# Mutating a nanobody against a Salinimicrobium alpha/beta hydrolase

The target, an alpha/beta hydrolase from Salinimicrobium (possibly one domain of it): MKKVFSVLLLLFLSNSLSAQEITGDWYGELIVQDRNMGIVFHISENKDGYTTTLDSPAQNAFDIPVESTSFKDNVLEVKAPKLGGFHFKGRLKQEELSGSLRQGGALVPLKLSRGKPEDVKEEAKKE

The starting nanobody, numbered sequentially like the target: DVQLVESGGGLVQPGGSLRLSCAASESVFRIGVLAWYRQGPGEQRELVAVIFADDEANYADSVKGRFTISRDNAKNMVYLLMSNLRPEDTAVYYCNRPLLGPWGQGTQVTVSS

A model of the two together, with the target as the first chain:
């Protein structure tokens, strides 16, 4: 009885930590014909798994739901076929999502971080 | 839901001109960013022109100086004026919102001598 309670508690804590690693807001920028366009993922978790909404502020598009979100083995996959075949796949490492996005039939590199697009512009300016 | 419908394609001789039209079901002003893509036979779809919310336009190197993208907010239209057409411009042309879609049926442009 007592040992069973201890094991259940540890399993609970482990699951909670894993969920926190990917949830929240993720900011990235895409290069569209030599110009940056911002993209935001808002990732949440519920009893059925992960959900994502997407922002594209330059297009006045906010909180767009995607059809599928999965996070396993530090790999995030976000699929929105209804958005012209939107498909992101990236690996989480040290608070950075690094991967690729299918856009217009091509794979485009995409990195997302907890920092807003303004921080990316300031970094480029300092080099 | 945003719908984008392409028209104005056809058969044209090399050196000719053609204007493609993109009709939107919502305000092209509020949509902000619209682009033209094309897909040639056996090729991947490629972006050729984009117009941004500030009406600045950018082009793929292969079409610079020959193609012009423009927006008419009053008519809810985006245009692609194609000049000095070449056989390699033969493709299905699509109007689309980068990232957001959706993809329509497109309009066929055939440049043939």
């Amino acid at each position: 009885m007592k040992k069973v309670f201890s094991v259940l508690l540890l399993l609970f804590l482990s699951n909670s930590l894993s969920a926190q690693e990917i949830t929240g807001d993720w900011y990235g920028e895409l290069i569209v014909q030599d110009r940056n366009m911002g993209i935001v993922f808002h990732i949440s978790e519920n009893k059925d798994g992960y959900t994502t909404t997407l922002d594209s502020p330059a297009q006045n598009a906010f909180d767009i739901p995607v059809e599928s979100t999965s996070f396993k083995d530090n790999v995030l996959e976000v699929k929105a076929p209804k958005l012209g075949g939107f498909h992101f796949k990236g690996r989480l490492k040290q608070e950075e999502l690094s991967g690729s996005l299918r856009q217009g039939g091509a794979l485009v590199p995409l990195k997302l971080s907890r920092g807003k697009p303004e921080d990316v512009k300031e970094e480029a300016k300092k080099e | 839901d945003v719908q984008l419908v392409e028209s104005g394609g056809g058969l044209v001789q090399p050196g000719g001109s053609l204007r493609l039209s993109c009709a939107a079901s919502e305000s092209v002003f509020r949509i902000g960013v619209l682009a033209w893509y094309r897909q040639g036979p056996g090729e991947q779809r490629e972006l050729v022109a984009v117009i941004f919310a500030d009406d600045e336009a950018n082009y793929a190197d292969s079409v610079k100086g020959r193609f012009t993208i423009s927006r008419d907010n009053a008519k809810n239209m985006v245009y692609l004026l194609m000049s000095n057409l070449r056989p390699e411009d033969t493709a299905v042309y699509y109007c689309n919102r980068p990232l957001l879609g959706p993809w329509g049926q497109g309009t066929q442009v055939t440049v043939s001598s």

All structures here are model-generated, and every effect on binding is predicted from them, not measured.

## Step 1: P98Y/P102W

With P98Y/P102W in CDR3, the nanobody scores far below the starting design, our first baseline. Its P98 rests against target V32 and makes a backbone hydrogen bond to Q59, while P102 only grazes the target's K82 and G84. The model cannot place the mutant reliably. Two large aromatics may crowd the loop, or losing both prolines may loosen it.

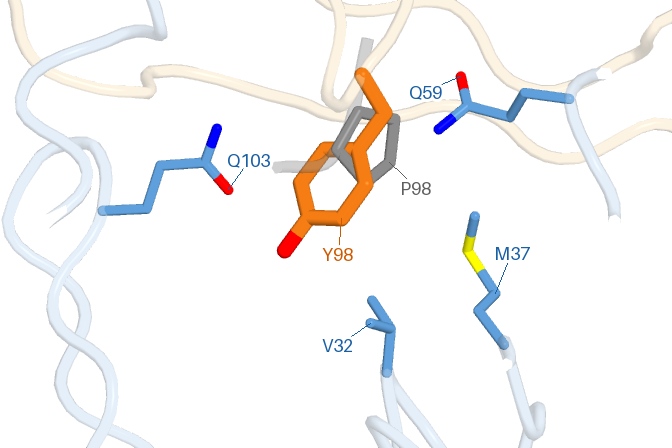
P98Y near target V32, M37, Q59 and Q103, with the old side chain gray, the new one orange and target residues blue. Here and below, any dashes link polar atoms that lie close in one sampled model; the text follows the consensus of the predictions, so the two can differ.

## Step 2: R30K/A53S

R30K/A53S, in CDR1 and CDR2, is expected to reduce affinity. In the baseline, the backbone of R30 hydrogen-bonds to target N60, and A53 brushes target A58. Neither replacement keeps a consistent contact. Lysine preserves the charge, but the lost bond came from the backbone, so the loop may have shifted.

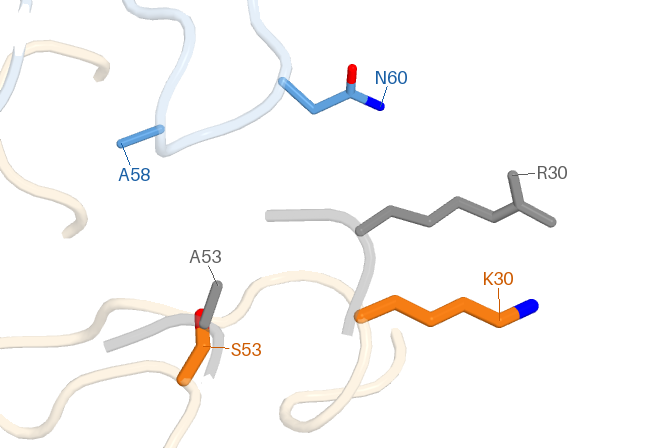
R30K/A53S beside target A58 and N60.

## Step 3: G32F

G32F in CDR1 makes binding much less likely, by the model. The glycine hardly reaches target A58, whereas phenylalanine lies against target Q59 and N60. Elsewhere, the nanobody's R30 loses its bond to N60, and its P98 trades target V32 for M37. A bulky ring beside this polar loop probably displaces its neighbors, and glycine's backbone freedom may be missed too.

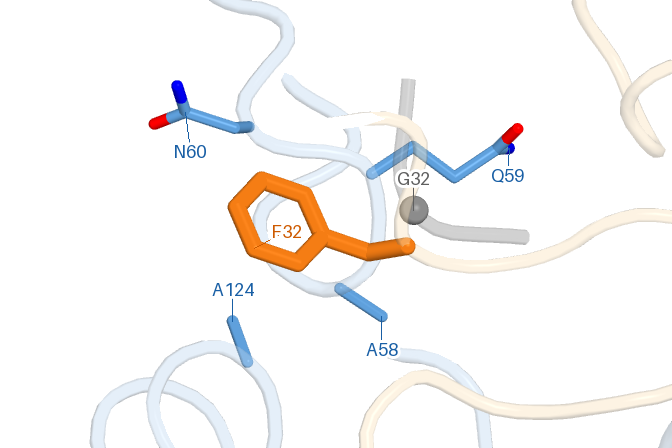
G32F with target A58, Q59 and N60.

## Step 4: V33A/L100T

V33A/L100T scores far below the baseline. V33 in CDR1 normally touches target M37, A58 and Q59, and L100 in CDR3 touches S56 and Q59. Both mutations remove nonpolar surface from around target Q59, which could explain why no dependable complex emerges. Their separate effects are unknown.

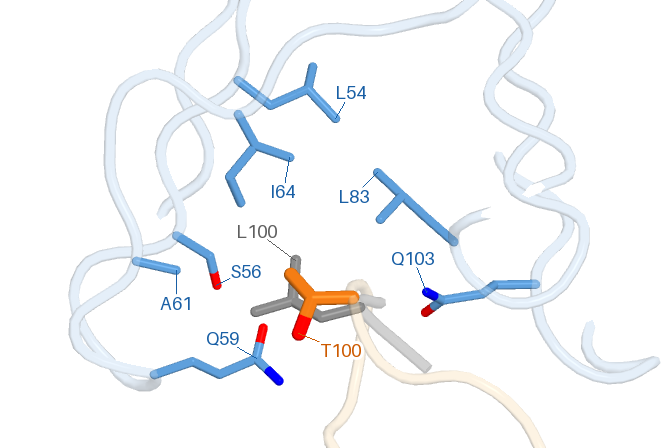
L100T among target L54, S56, Q59, A61 and L83.

## Step 5: F52W/L99V

F52W/L99V is expected to enhance affinity and becomes the new baseline. In CDR2, tryptophan keeps phenylalanine's contacts with target R35 and M37 and extends to V32. Its broader ring suits a patch of nonpolar side chains next to an arginine.

In CDR3, position 99 moves from target L30 to L54 and F86 and gains a backbone hydrogen bond to Q103. The shorter valine may let the loop settle closer. Either mutation could be responsible for the gain, which comes despite nanobody N58 losing its bond to the backbone of target Q33.

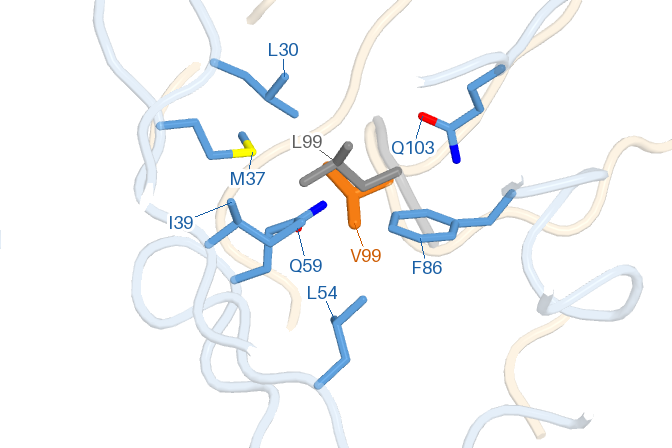
L99V surrounded by target L30, L54, F86 and Q103.

## Step 6: L100I/G101R

The CDR3 pair L100I/G101R is less likely to bind, by the model. Leucine touches target Q59 and A61, but isoleucine, which branches nearer the backbone, keeps only Q59. The arginine merely skims target K82, L83 and G84, bringing positive charge near a lysine. New contacts from nanobody Q44 and R97 do not make up the difference, and the baseline stays.

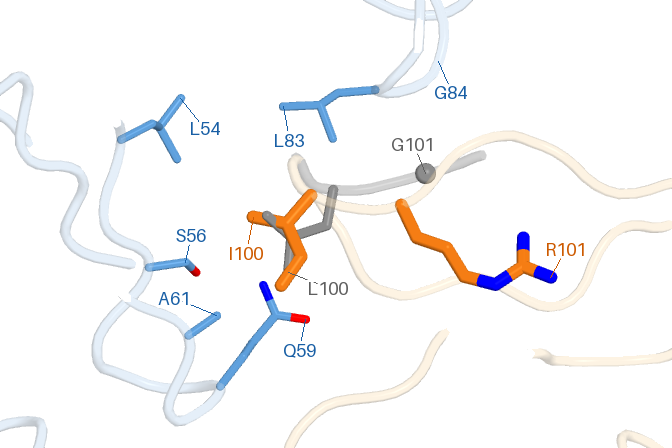
L100I/G101R near target Q59, A61, L83 and G84.

## Step 7: W52D/L100Q

For W52D/L100Q, in CDR2 and CDR3, the prediction is a large drop in affinity. The model finds no convincing arrangement for the complex. Aspartate could in principle pair with target R35, but it cannot cover V32 and M37 as tryptophan does. Glutamine likewise puts a polar tip where leucine meets target Q59 and A61.

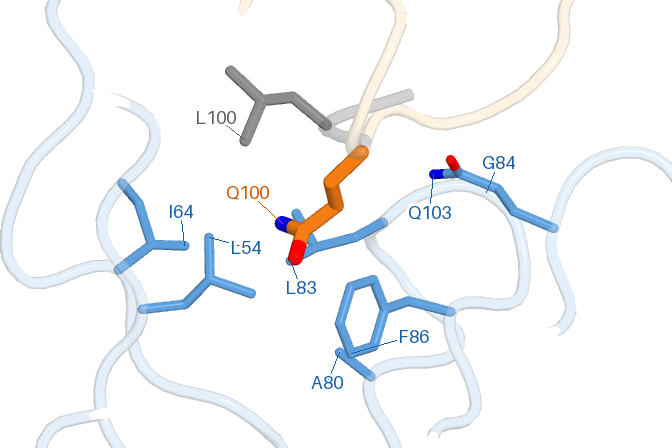
L100Q, laid onto the earlier design's pose, with target L54, I64, L83 and F86.

## Step 8: R30M/D54L

R30M/D54L scores below the baseline. In CDR1, methionine only brushes target Q59 and N60, without the backbone bond that R30 makes. In CDR2, D54 forms a salt bridge with target R35, while leucine finds no lasting partner. Losing that charge pair is a plausible cost, though the two mutations cannot be separated.

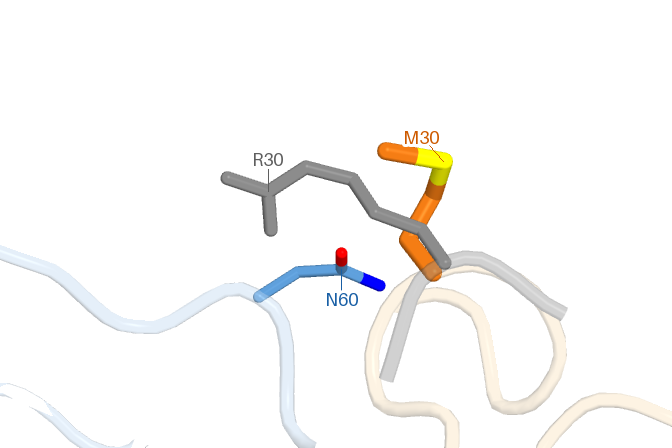
R30M next to target N60.

## Step 9: P98I

P98I in CDR3 is expected to enhance affinity, so it joins the baseline. Isoleucine keeps proline's contact with target M37 and its backbone bond to Q59, and also reaches V32. A branched aliphatic side chain seems to fill this nonpolar patch well. Nanobody V33 gains a backbone bond to Q59 too, while R30 loses its bond to N60, which is evidently not essential.

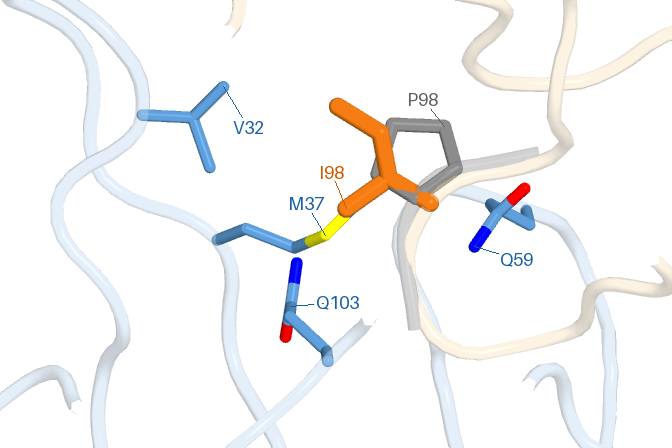
P98I with target V32, M37, Q59 and Q103.

## Step 10: A53K/G101S

By the model, A53K/G101S is less likely to bind. The CDR2 lysine goes from alanine's faint contact with target A58 to a hydrogen bond with the backbone of P57. The CDR3 serine, like glycine, stays at the fringe of target L83 and G84. However, nanobody V33 and I98 both lose their backbone bonds to Q59, and V99 leaves target L54. A bond at the edge appears to be a poor trade for these central contacts.

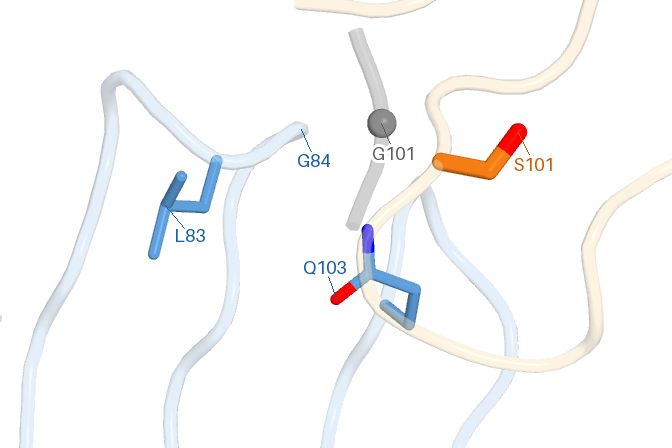
G101S beside target L83, G84 and Q103.

## Step 11: D54G/V99L

D54G/V99L is expected to reduce affinity. Glycine in CDR2 gives up the salt bridge to target R35. Leucine, back in CDR3, touches target L30, F86, L101 and Q103 but not L54, and nanobody V33 loses its bond to Q59. The longer side chain may seat the loop differently, although the missing charge could equally explain the result.

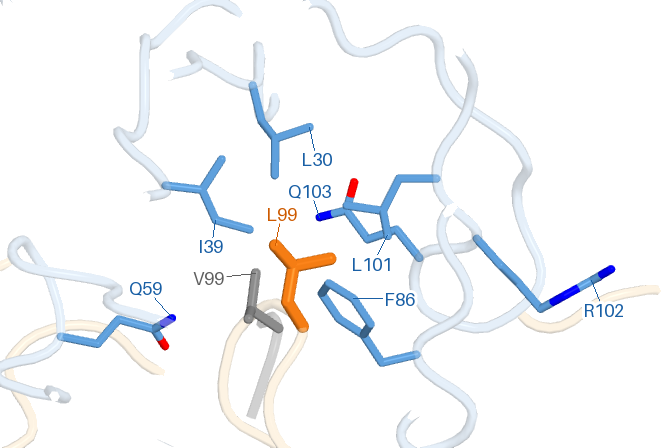
V99L among target L30, F86, L101 and Q103.

## Step 12: E56D

E56D in CDR2 scores about level with the baseline and is not kept. Aspartate makes the same salt bridge to target R35 as glutamate. The flexible arginine can probably accommodate either length.

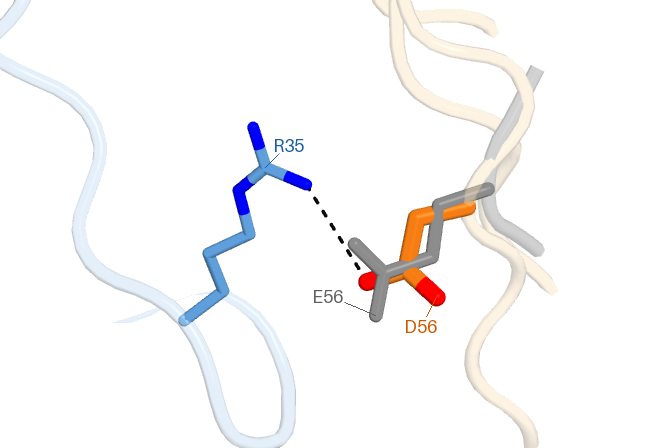
E56D facing target R35.

## Step 13: A53V/L100H

A53V/L100H is expected to reduce affinity sharply. The CDR2 valine stays in marginal contact with target A58, but the CDR3 histidine leaves Q59 and A61 for I64 and L83. Nanobody V33 loses target M37 and V99 loses L54, despite new backbone bonds from R30 and I98. This rearrangement suggests that a flat, polar ring is a poor substitute for leucine here.

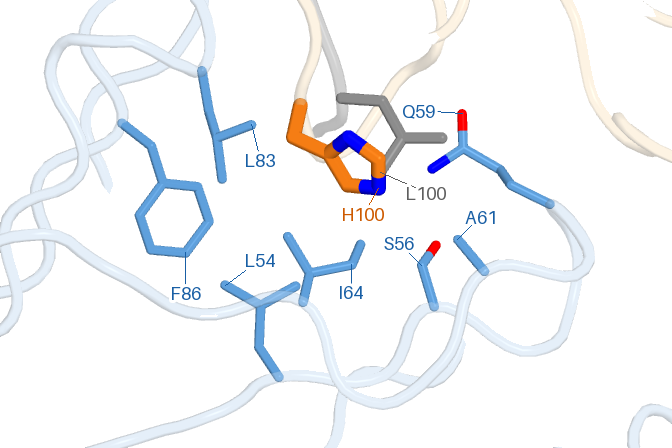
L100H with target Q59, A61, I64 and L83.

## Step 14: N58S

N58S in CDR2 leaves predicted affinity essentially unchanged, and the baseline keeps asparagine. Both small polar residues touch target Q33 and hydrogen-bond to D34. Nanobody E56 loses its salt bridge to R35 at no apparent cost.

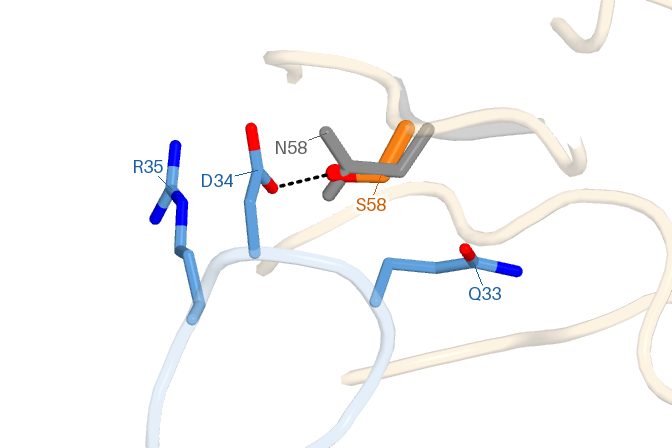
N58S beside target Q33, D34 and R35.

## Step 15: W52F/V99G

W52F/V99G is far less likely to bind, by the model, which yields no trustworthy complex. The CDR2 ring over target V32, R35 and M37 shrinks, and CDR3 loses the side chain that meets L54 and F86. Since phenylalanine is tolerated in the starting design, the glycine is the likelier cause.

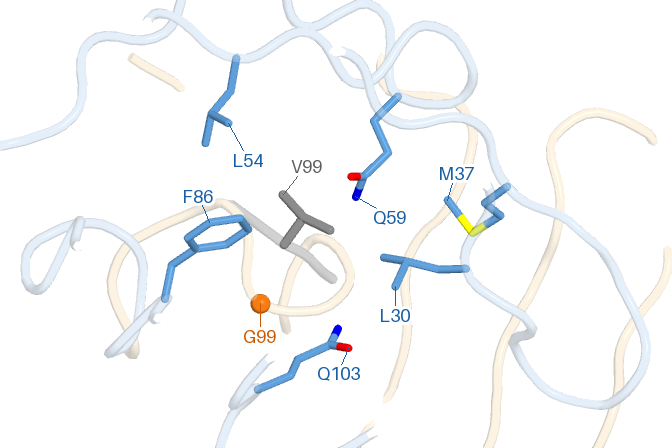
V99G near target L30, L54, F86 and Q103.

## Step 16: E56F

E56F in CDR2 scores much the same as the baseline and is not carried forward. The salt bridge gives way to a ring lying against target R35. Aromatics can interact favorably with arginine, so this may be an even exchange, or the position may simply contribute little.

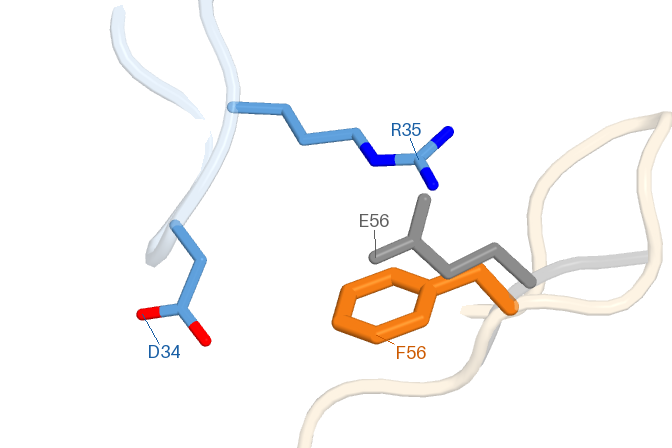
E56F with target D34 and R35.

## Step 17: I31N/Y59P

I31N/Y59P scores above the baseline and replaces it. In CDR1, isoleucine has no regular partner, whereas asparagine nestles against target Q59 and N60, a polar loop that should suit an amide. In CDR2, proline brushes target Q33 just as tyrosine does, and nanobody L100 shifts from target A61 to S56. The contacts point to N31, but proline could also help by stiffening the backbone.

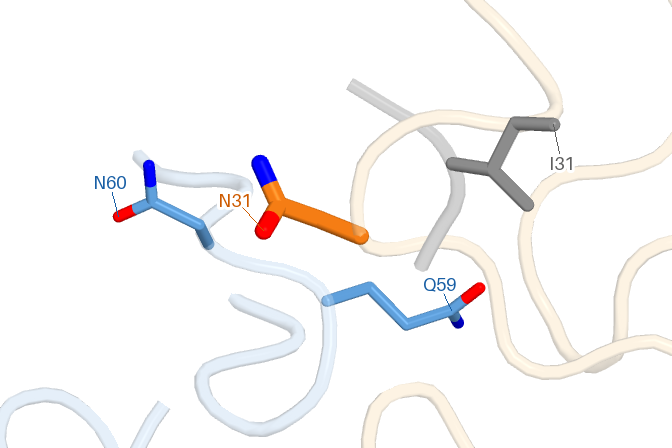
I31N alongside target Q59 and N60.

## Step 18: I98V/L100P

I98V/L100P in CDR3 is expected to reduce affinity greatly, and the model cannot settle on a complex. Valine shortens the side chain against target M37. Proline replaces the leucine beside target S56 and Q59, restricting the backbone and removing its hydrogen-bond donor. That seems the more disruptive change, though neither is tested alone.

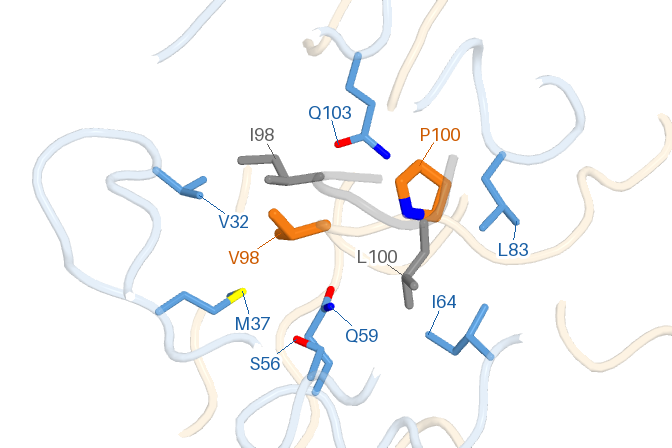
L100P/I98V with target V32, M37, S56 and Q59.

## What this target wants

The best design is the one from step 17, carrying I31N/F52W/Y59P/P98I/L99V. It scores far above the start, with a confidently predicted interface.

Its sequence: DVQLVESGGGLVQPGGSLRLSCAASESVFRNGVLAWYRQGPGEQRELVAVIWADDEANPADSVKGRFTISRDNAKNMVYLLMSNLRPEDTAVYYCNRIVLGPWGQGTQVTVSS

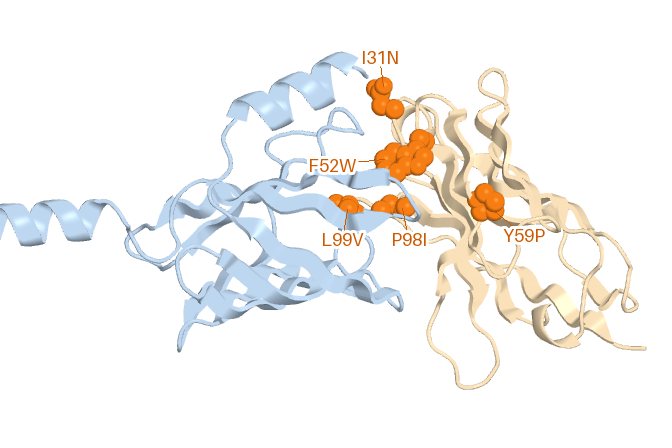
The final complex, with the target pale blue, the nanobody pale orange and side chains that differ from the start as orange spheres.

The predictions favor an aliphatic CDR3 core: isoleucine at 98 against target M37, valine at 99 against L54 and F86, and leucine at 100 against S56 and Q59. Backbone bonds from nanobody V33 and I98 to Q59, and from V99 to Q103, secure this arrangement. Of the adopted mutations, only P98I is tested alone.

In CDR2, they favor a large aromatic at 52 over target V32, R35 and M37, and an acid at 54 to pair with R35. Position 56 accepts either acid or phenylalanine, and 58 accepts asparagine or serine. In CDR1, a polar residue at 31 and glycine at 32 suit the target's Q59 and N60. Framework residues Y37, R45, L47 and W103 also make contact but go untested.

The model disfavors bulk at 32, stripping nonpolar side chains from the core, and removing the charge at 54. Every variant that replaces L100, A53 or G101 also scores below its baseline, although each carries a second mutation. New contacts at the rim do not seem worth disturbing those around target M37 and Q59.